Interviewer: The target is an AraC family ligand binding domain-containing protein from Actinomycetes: MPGGPQIRAWRPPLDGVAEVLHARFGEHAYPMHAHDTWTVLLVDDGAVRYDLDRHERGAFGDLVTLLPPRVPHNGTAARPGGFRKRVLYLEPALLPPRLIGAAVDTPAITDEPLHRLVSSVHKLVRTPGDEAAAEGMLALAVERLRVRLGDRAEAGW

The starting nanobody, numbered sequentially along its chain, is: QVQLQESGGGLVQTGGSLRLSCKASGRDISIGHAAWSRQAPGKQREFVASISASGDYTYYSGSVKGRFTVSRDNAKETVYLQMNDLKPEDSAVYYCAAEIRRLSGTMSEISIYWGRGTQVTVSS

The two are predicted to dock like this:
């Protein structure tokens, strides 16, 4: 691994996406912080350990991790050799704020079609001209997130 | 070996209808999530419609909602775009992009493929 992190962040011309982050970290640890956005996290290599609302969690391979806005979290490599991640930072309005509790309670989602959709958005936003297809895939991903979080919120009560 | 192929484009009068098809070809493959986009000369490529792998979710751009319908036939590994009440501003090359899963092996391999496009021309 190089001595410092390898980070690429940009604002794609894609409504609803505030920022895209592609990064590889070695032994880096993130201090506790919060975002104004929903964070949709994929960990493609390695694993991330993080604290969310006083609970320790893991993010790795098959999981889609959804971190809600304005709830503090940290992150560190859970395995030697670091980790590689891809993140969509979504505008808050894309998901209803009433779903924040469900995301705090169970941020990790095992859902292969959702993982595939999020991965497809990442692939499409890397290439100028492919954003129109990315828009379509993002819309499907947001709807699936809404359904998955909505089901959890209803089951809680 | 794996290809997406659009068909069904052509010349049609204002108010007419066309049905576009996007068919995946290859052995032991399936189409996952798919999206239709279009590009008119001198304009940026724009989103038209998308459909989930199961068909349970669809999404449309505002300019086509109510006139176009995206659908799929998973037995034929084909995604369709039914275009009704066509207008001259719908004239464009229509492109299909889709996830294609290869079914052989223990790990599914999924890549995004694009078709070559099909021309739709709507005359006055």
């Amino acid at each position: 691994m190089p001595g410092g992190p390898q980070i690429r962040a940009w604002r794609p011309p894609l409504d609803g996406v505030a920022e895209v982050l592609h990064a590889r970290f070695g032994e880096h640890a993130y201090p506790m912080h919060a975002h104004d956005t929903w964070t949709v996290l994929l960990v493609d290599d390695g694993a991330v350990r993080y604290d969310l609302d006083r609970h320790e969690r893991g993010a790795f391979g098959d999981l889609v991790t959804l971190l809600p806005p304005r709830v503090p979290h940290n992150g560190t490599a859970a395995r030697p050799g670091g980790f590689r991640k891809r993140v969509l930072y979504l505008e808050p309005a894309l998901l209803p704020p009433r779903l924040i509790g469900a995301a705090v309670d169970t941020p990790a989602i095992t859902d292969e079609p959702l993982h595939r959709l999020v991965s497809s958005v990442h692939k499409l936003v890397r290439t100028p001209g492919d954003e129109a297809a990315a828009e379509g895939m993002l819309a499907l991903a947001v709807e699936r997130l809404r359904v998955r979080l909505g089901d959890r919120a209803e089951a809680g009560w | 070996q794996v290809q997406l192929q659009e068909s069904g484009g052509g010349l049609v009068q204002t108010g007419g209808s066309l049905r576009l098809s996007c068919k995946a070809s290859g052995r032991d493959i399936s189409i996952g999530h798919a999206a239709w986009s279009r590009q008119a000369p001198g304009k940026q490529r724009e989103f038209v419609a998308s459909i989930s792998a199961s068909g349970d979710y669809t999404y449309y751009s505002g300019s086509v909602k109510g006139r176009f319908t995206v659908s799929r036939d998973n037995a034929k590994e084909t995604v369709y775009l039914q275009m009704n009440d066509l207008k001259p501003e719908d004239s464009a090359v229509y492109y299909c992009a889709a996830e294609i899963r290869r079914l052989s092996g223990t790990m599914s391999e999924i890549s995004i493929y694009w078709g070559r496009g099909t021309q739709v021309t709507v005359s006055s």

Designer: Every structure and binding effect discussed here is a computational prediction, not a measurement.

Interviewer: In the binder, Ser52 grazes target Leu140, and Ile110 rests on target Arg116. Is S52K/I110T at least as good as the start?

Designer: No, it is predicted to fall far short. Thr110 keeps that contact and adds a backbone hydrogen bond to target Lys123, but Lys52 sits near target Arg144. Repulsion between those positive charges may outweigh any gain.

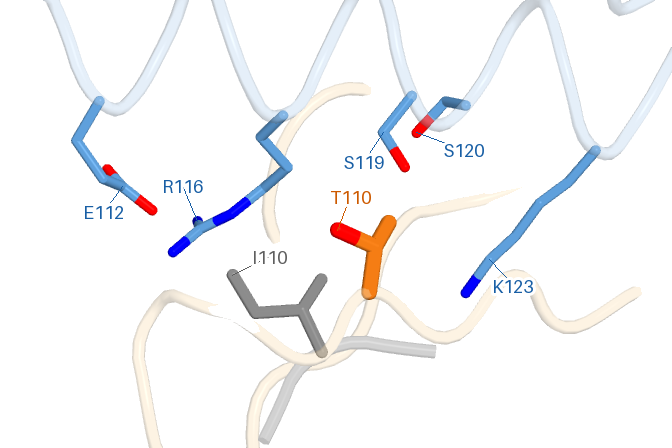
I110T near target Arg116 and Lys123, with the old side chain gray, the new one orange and target residues blue. The close-ups each come from a single predicted structure, whose polar contacts are dashed; some don't hold up in repeat predictions, and the text doesn't count them.

Interviewer: Binder Ser50, in CDR2, hydrogen-bonds to the backbone of target Gly136, and binder Ile112 meets target Leu124. Could S50Y/I112V tighten the hold?

Designer: No, the predicted hold is far looser, and no reliable pose emerges. Serine lies right against a target helix, so tyrosine probably lacks room.

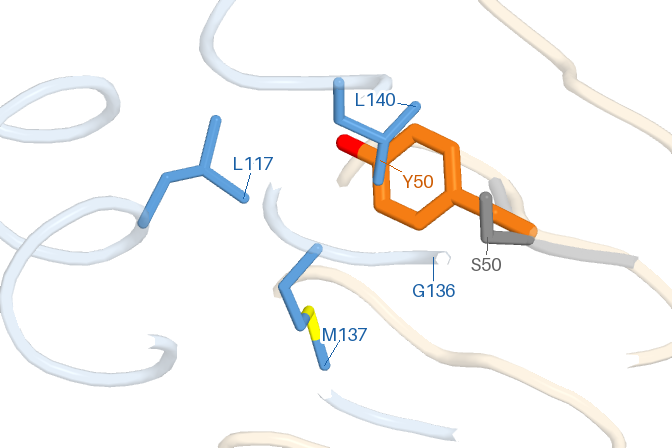
S50Y laid onto the earlier pose, near target Gly136, Met137 and Leu140.

Interviewer: Suppose S50I/I51T replaces that serine and its neighbor, which brushes target Leu140. Is binding predicted to drop?

Designer: Yes. Ile50 touches target Gly136, Met137 and Leu140, but the hydrogen bond disappears, and binder His33 and Tyr57 lose contacts. The branched side chain may wedge the surfaces apart.

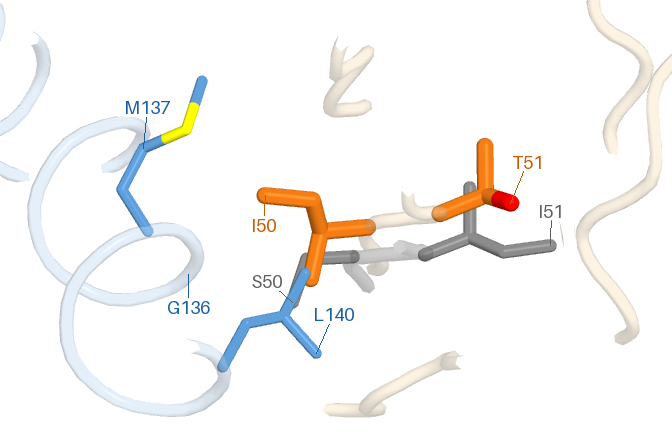
S50I/I51T near target Gly136, Met137 and Leu140.

Interviewer: Binder Tyr57 lies against target Glu143 and Val147. Does Y57L strengthen or weaken the complex?

Designer: It strengthens the modelled complex, and this variant becomes the working design. Leu57 contacts target Glu143 and Arg144. Those charged residues have hydrocarbon stems, which a compact, nonpolar side chain may fit better.

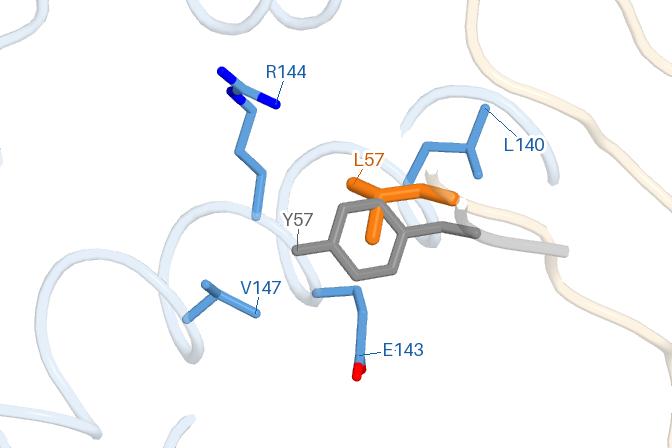
Y57L near target Glu143, Arg144 and Val147.

Interviewer: Binder His33 touches target Pro113, Leu117 and Met137, while binder Asp56 just reaches target Arg144. Is H33W/D56M likely to hurt?

Designer: Yes, it is expected to hurt badly, leaving no dependable pose. Tryptophan may overcrowd its site, though losing an acid near arginine could also matter.

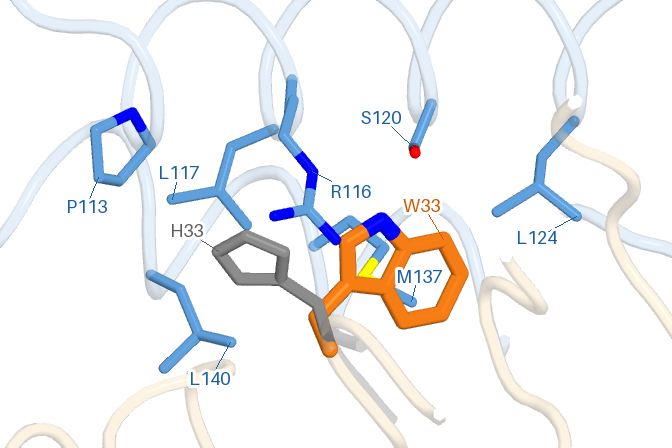
H33W laid onto the earlier pose, near target Pro113, Leu117 and Met137.

Interviewer: I can only afford improvements. Does S50Q/D56P qualify, replacing the serine on target Gly136 and the aspartate near target Arg144?

Designer: It doesn't; predicted binding falls sharply, and the placement is uncertain. Glutamine can hydrogen-bond but is probably too long here, and proline may distort CDR2.

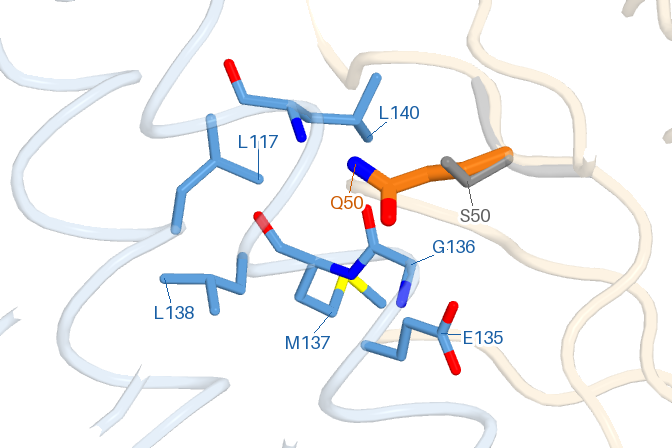
S50Q laid onto the earlier pose, near target Gly136 and Leu140.

Interviewer: S50L/S52I replaces two binder serines, one against target Leu140 and one skimming it. Does it at least match the working design?

Designer: No, it falls far short in the prediction, without a trustworthy pose. Even beside a nonpolar target residue, small size at binder position 50 seems to matter more than hydrophobicity.

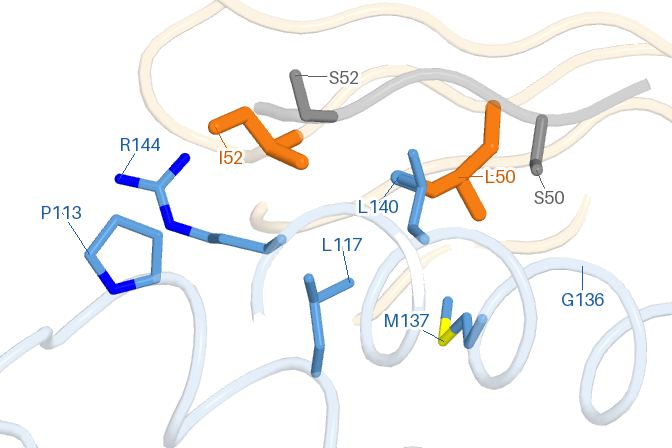
S50L/S52I near target Gly136, Leu140 and Arg144.

Interviewer: Binder Ala34 grazes target Met137. Binder Glu99 forms a salt bridge with target Arg116 and a hydrogen bond with target Ser120. Could A34M/E99T grip more tightly?

Designer: No, the computed grip is much looser, with no clear placement. Threonine cannot supply the salt bridge, and methionine may crowd the binder's interior; either could be responsible.

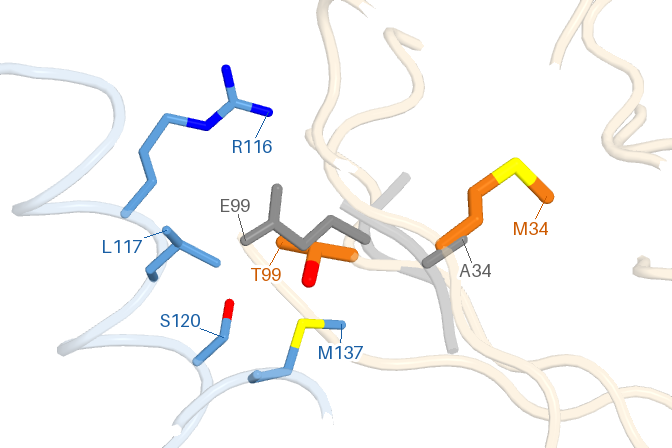
A34M/E99T laid onto the earlier pose, near target Arg116, Ser120 and Met137.

Interviewer: Assume A34Y/L57W replaces that alanine and the leucine against target Glu143 and Arg144. Is binding predicted to drop?

Designer: Yes, steeply, and the pose is too uncertain to read. Both changes add bulk, and both variants that enlarge Ala34 fare badly, hinting at limited room there.

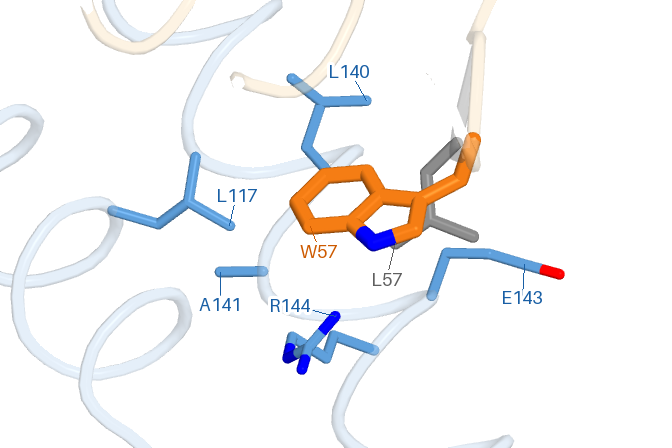
L57W laid onto the earlier pose, near target Leu140, Glu143 and Arg144.

Interviewer: H33D/M107Y replaces the histidine on target Pro113, Leu117 and Met137, plus a CDR3 methionine with no lasting contact. Is the complex stronger or weaker?

Designer: Stronger, as modelled, so both changes join Y57L in the working design. Asp33 keeps target Leu117 and Met137, while Tyr107 finds no stable partner. An acid may suit nearby target Arg116, but the contacts don't explain the gain or show which change earns it.

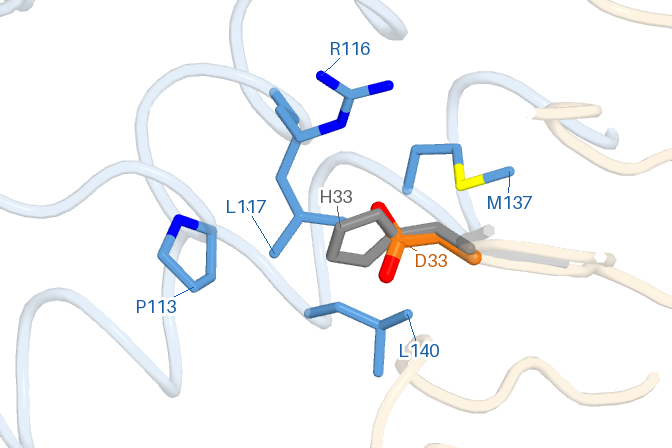
H33D near target Arg116, Leu117 and Met137.

Interviewer: Binder Ala35 sits on target Ala133, and binder Ile51 brushes target Leu140. Would A35M/I51M harm the interaction?

Designer: Yes, the predicted harm is large. The methionines keep the same contacts, so these offer no explanation. Strain within the nanobody is one possibility.

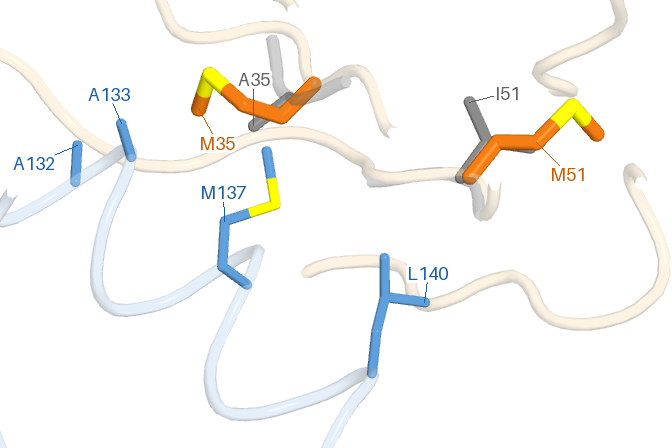
A35M/I51M near target Ala133 and Leu140.

Interviewer: Binder Glu99 and Ile110 both lean on target Arg116, the glutamate also pairing with its charge. Does E99D/I110V qualify as an improvement?

Designer: It does; predicted binding rises, and the working design takes both changes. Asp99 keeps the salt bridge. Val110 meets target Arg116, Ser119, Ser120 and Lys123, with a backbone hydrogen bond to that lysine. Together, the shorter side chains may let CDR3 settle closer to the helix.

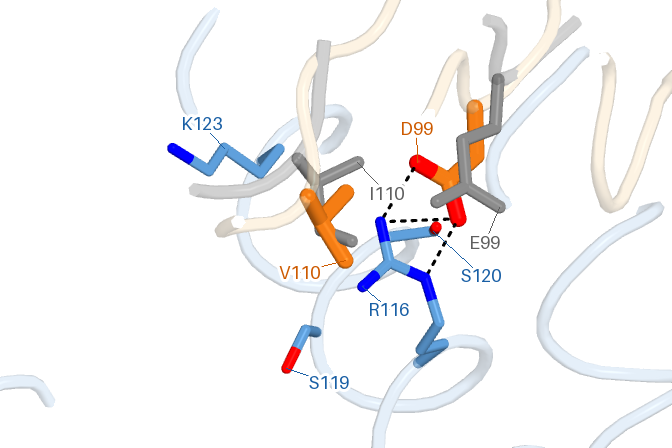
E99D/I110V near target Arg116, Ser119, Ser120 and Lys123.

Interviewer: D99Y replaces the aspartate paired with target Arg116. Is it at least as good as the working design?

Designer: No, it is predicted to be far worse. Tyr99 touches the arginine without a salt bridge, and binder Arg101 stops packing there. Binder Trp114 gains a hydrogen bond to target Asp130, apparently too little to offset the lost charge pair.

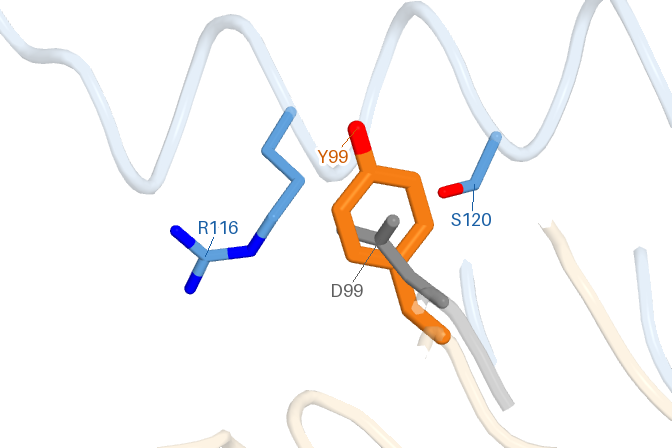
D99Y near target Arg116 and Ser120.

Interviewer: Binder Tyr107 only skims target His115 and Arg116. Could Y107W give a tighter hold?

Designer: No, the modelled hold stays similar, so tyrosine remains. Trp107 reaches target Asp62, Asp111, Glu112 and His115, but covering such polar groups may cost as much in displaced water as it gains.

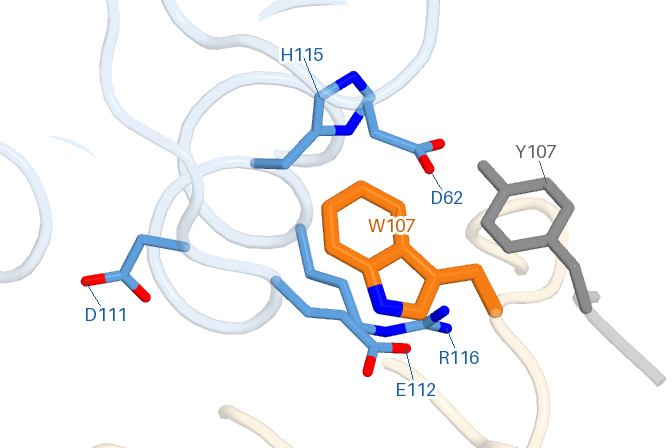
Y107W near target Asp62, Asp111, Glu112 and His115.

Interviewer: Binder Leu57 contacts target Glu143 and Arg144, and binder Ala97 grazes target Ala133 and Met137. With L57F/A97G, is binding predicted to drop?

Designer: No, it stays about level, and neither change is kept. Phe57 adds target Val147, while Gly97 makes no persistent contact. A ring seems tolerable at 57, so tyrosine's drawback may be its hydroxyl, though these two changes could offset each other.

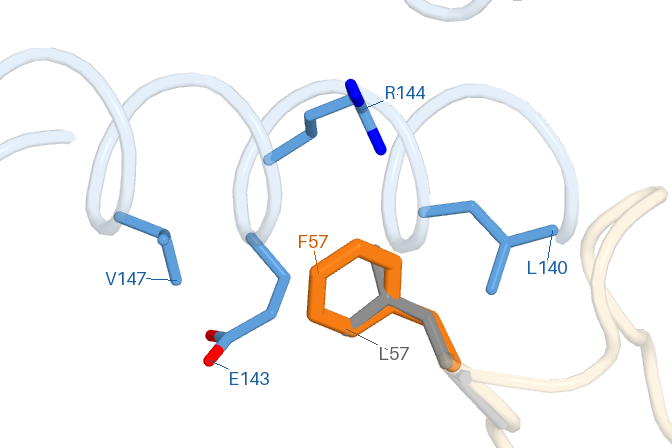
L57F near target Glu143, Arg144 and Val147.

Interviewer: D33E/Y107F alters the aspartate on target Leu117 and Met137 and the tyrosine skimming target His115. Does it strengthen or weaken the complex?

Designer: Neither, by prediction, so the working design stands. Glu33 adds contact with target Arg116 and a hydrogen bond to target Ser120, while Phe107 brushes target Glu112. Ordering the longer acid may cancel the benefit.

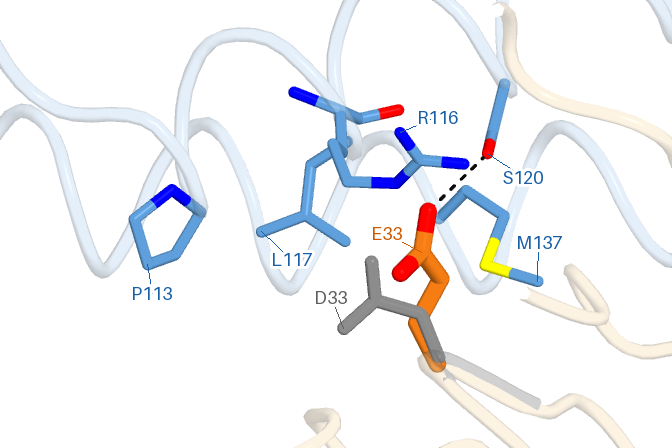
D33E near target Arg116, Leu117, Ser120 and Met137.

Interviewer: Binder Thr58 just reaches target Leu140. Binder Arg101 forms a salt bridge with target Glu112 but lies against positive target Arg116. Is T58L/R101Y likely to hurt?

Designer: No, the expected interaction is about the same, and neither change is adopted. Leu58 stays peripheral, Tyr101 rests on target Arg116, and binder Leu57 loses target Glu143. Removing both an attraction and a repulsion may roughly balance out.

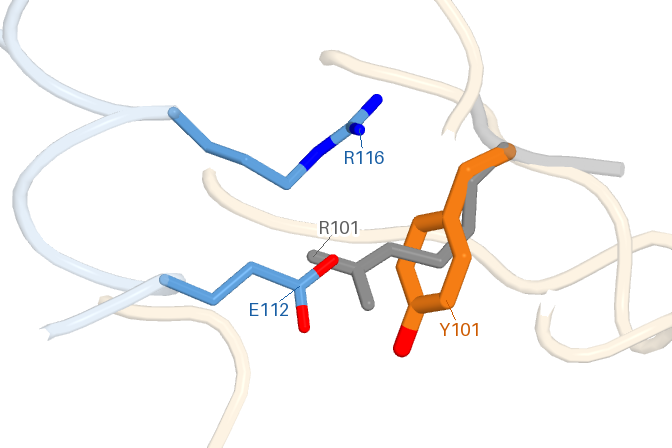
R101Y near target Glu112 and Arg116.

Interviewer: Y107F alone removes the hydroxyl from the tyrosine near target His115 and Arg116. Does it count as an improvement?

Designer: It doesn't; predicted binding is flat, so tyrosine stays. Phe107 has no consistent contact, and the hydroxyl seems dispensable. That suggests D33E is also roughly neutral by itself.

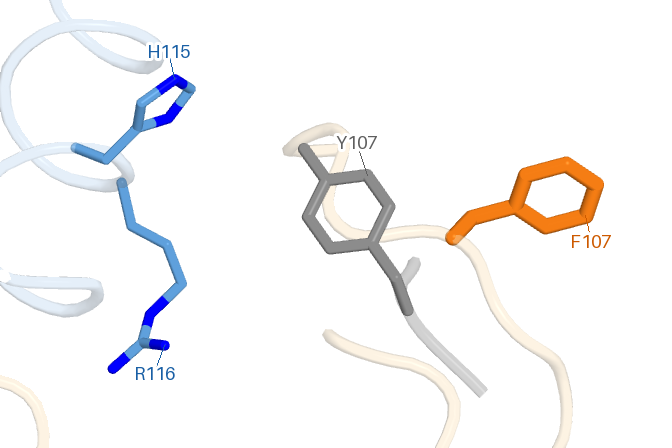
Y107F near target His115 and Arg116.

Interviewer: Which design comes out best overall?

Designer: The one carrying H33D/Y57L/E99D/M107Y/I110V, predicted to bind far better than the start, with a confidently modelled interface: QVQLQESGGGLVQTGGSLRLSCKASGRDISIGDAAWSRQAPGKQREFVASISASGDLTYYSGSVKGRFTVSRDNAKETVYLQMNDLKPEDSAVYYCAADIRRLSGTYSEVSIYWGRGTQVTVSS

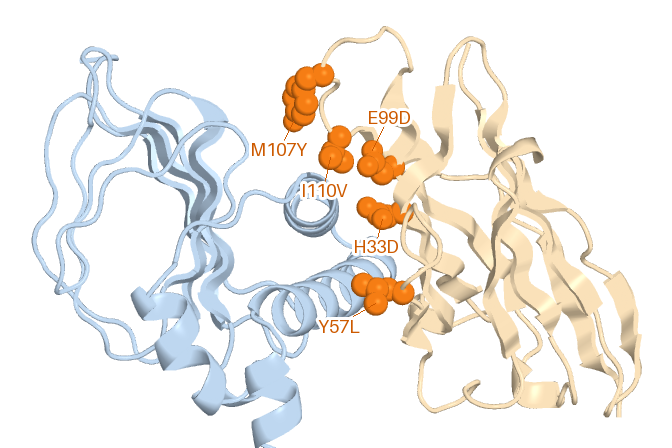
The final complex, with the target pale blue, the binder pale orange and side chains that differ from the start as orange spheres.

Interviewer: What does this target want from a binder?

Designer: The predictions favor compact side chains fitted closely against two helical stretches. On the first, they favor an acid at binder position 99 to pair with target Arg116, ideally aspartate together with Val110. Binder Ile112 and Trp114 cover target Leu124, and either acid suits binder position 33.

On the second, they favor little Ser50 bonding to the backbone of target Gly136, and a moderately sized nonpolar residue at binder position 57. Binder Asp56 pairs with target Arg144, while binder Phe47 and Tyr59 supply aromatic packing.

They disfavor losing the acid at 99, placing a positive charge near target Arg144, and adding bulk at binder positions 33, 34, 35 or 50, although the charge and bulk warnings rest on paired changes. Binder positions 101 and 107 look more forgiving, and extra contacts alone do not ensure better predicted binding.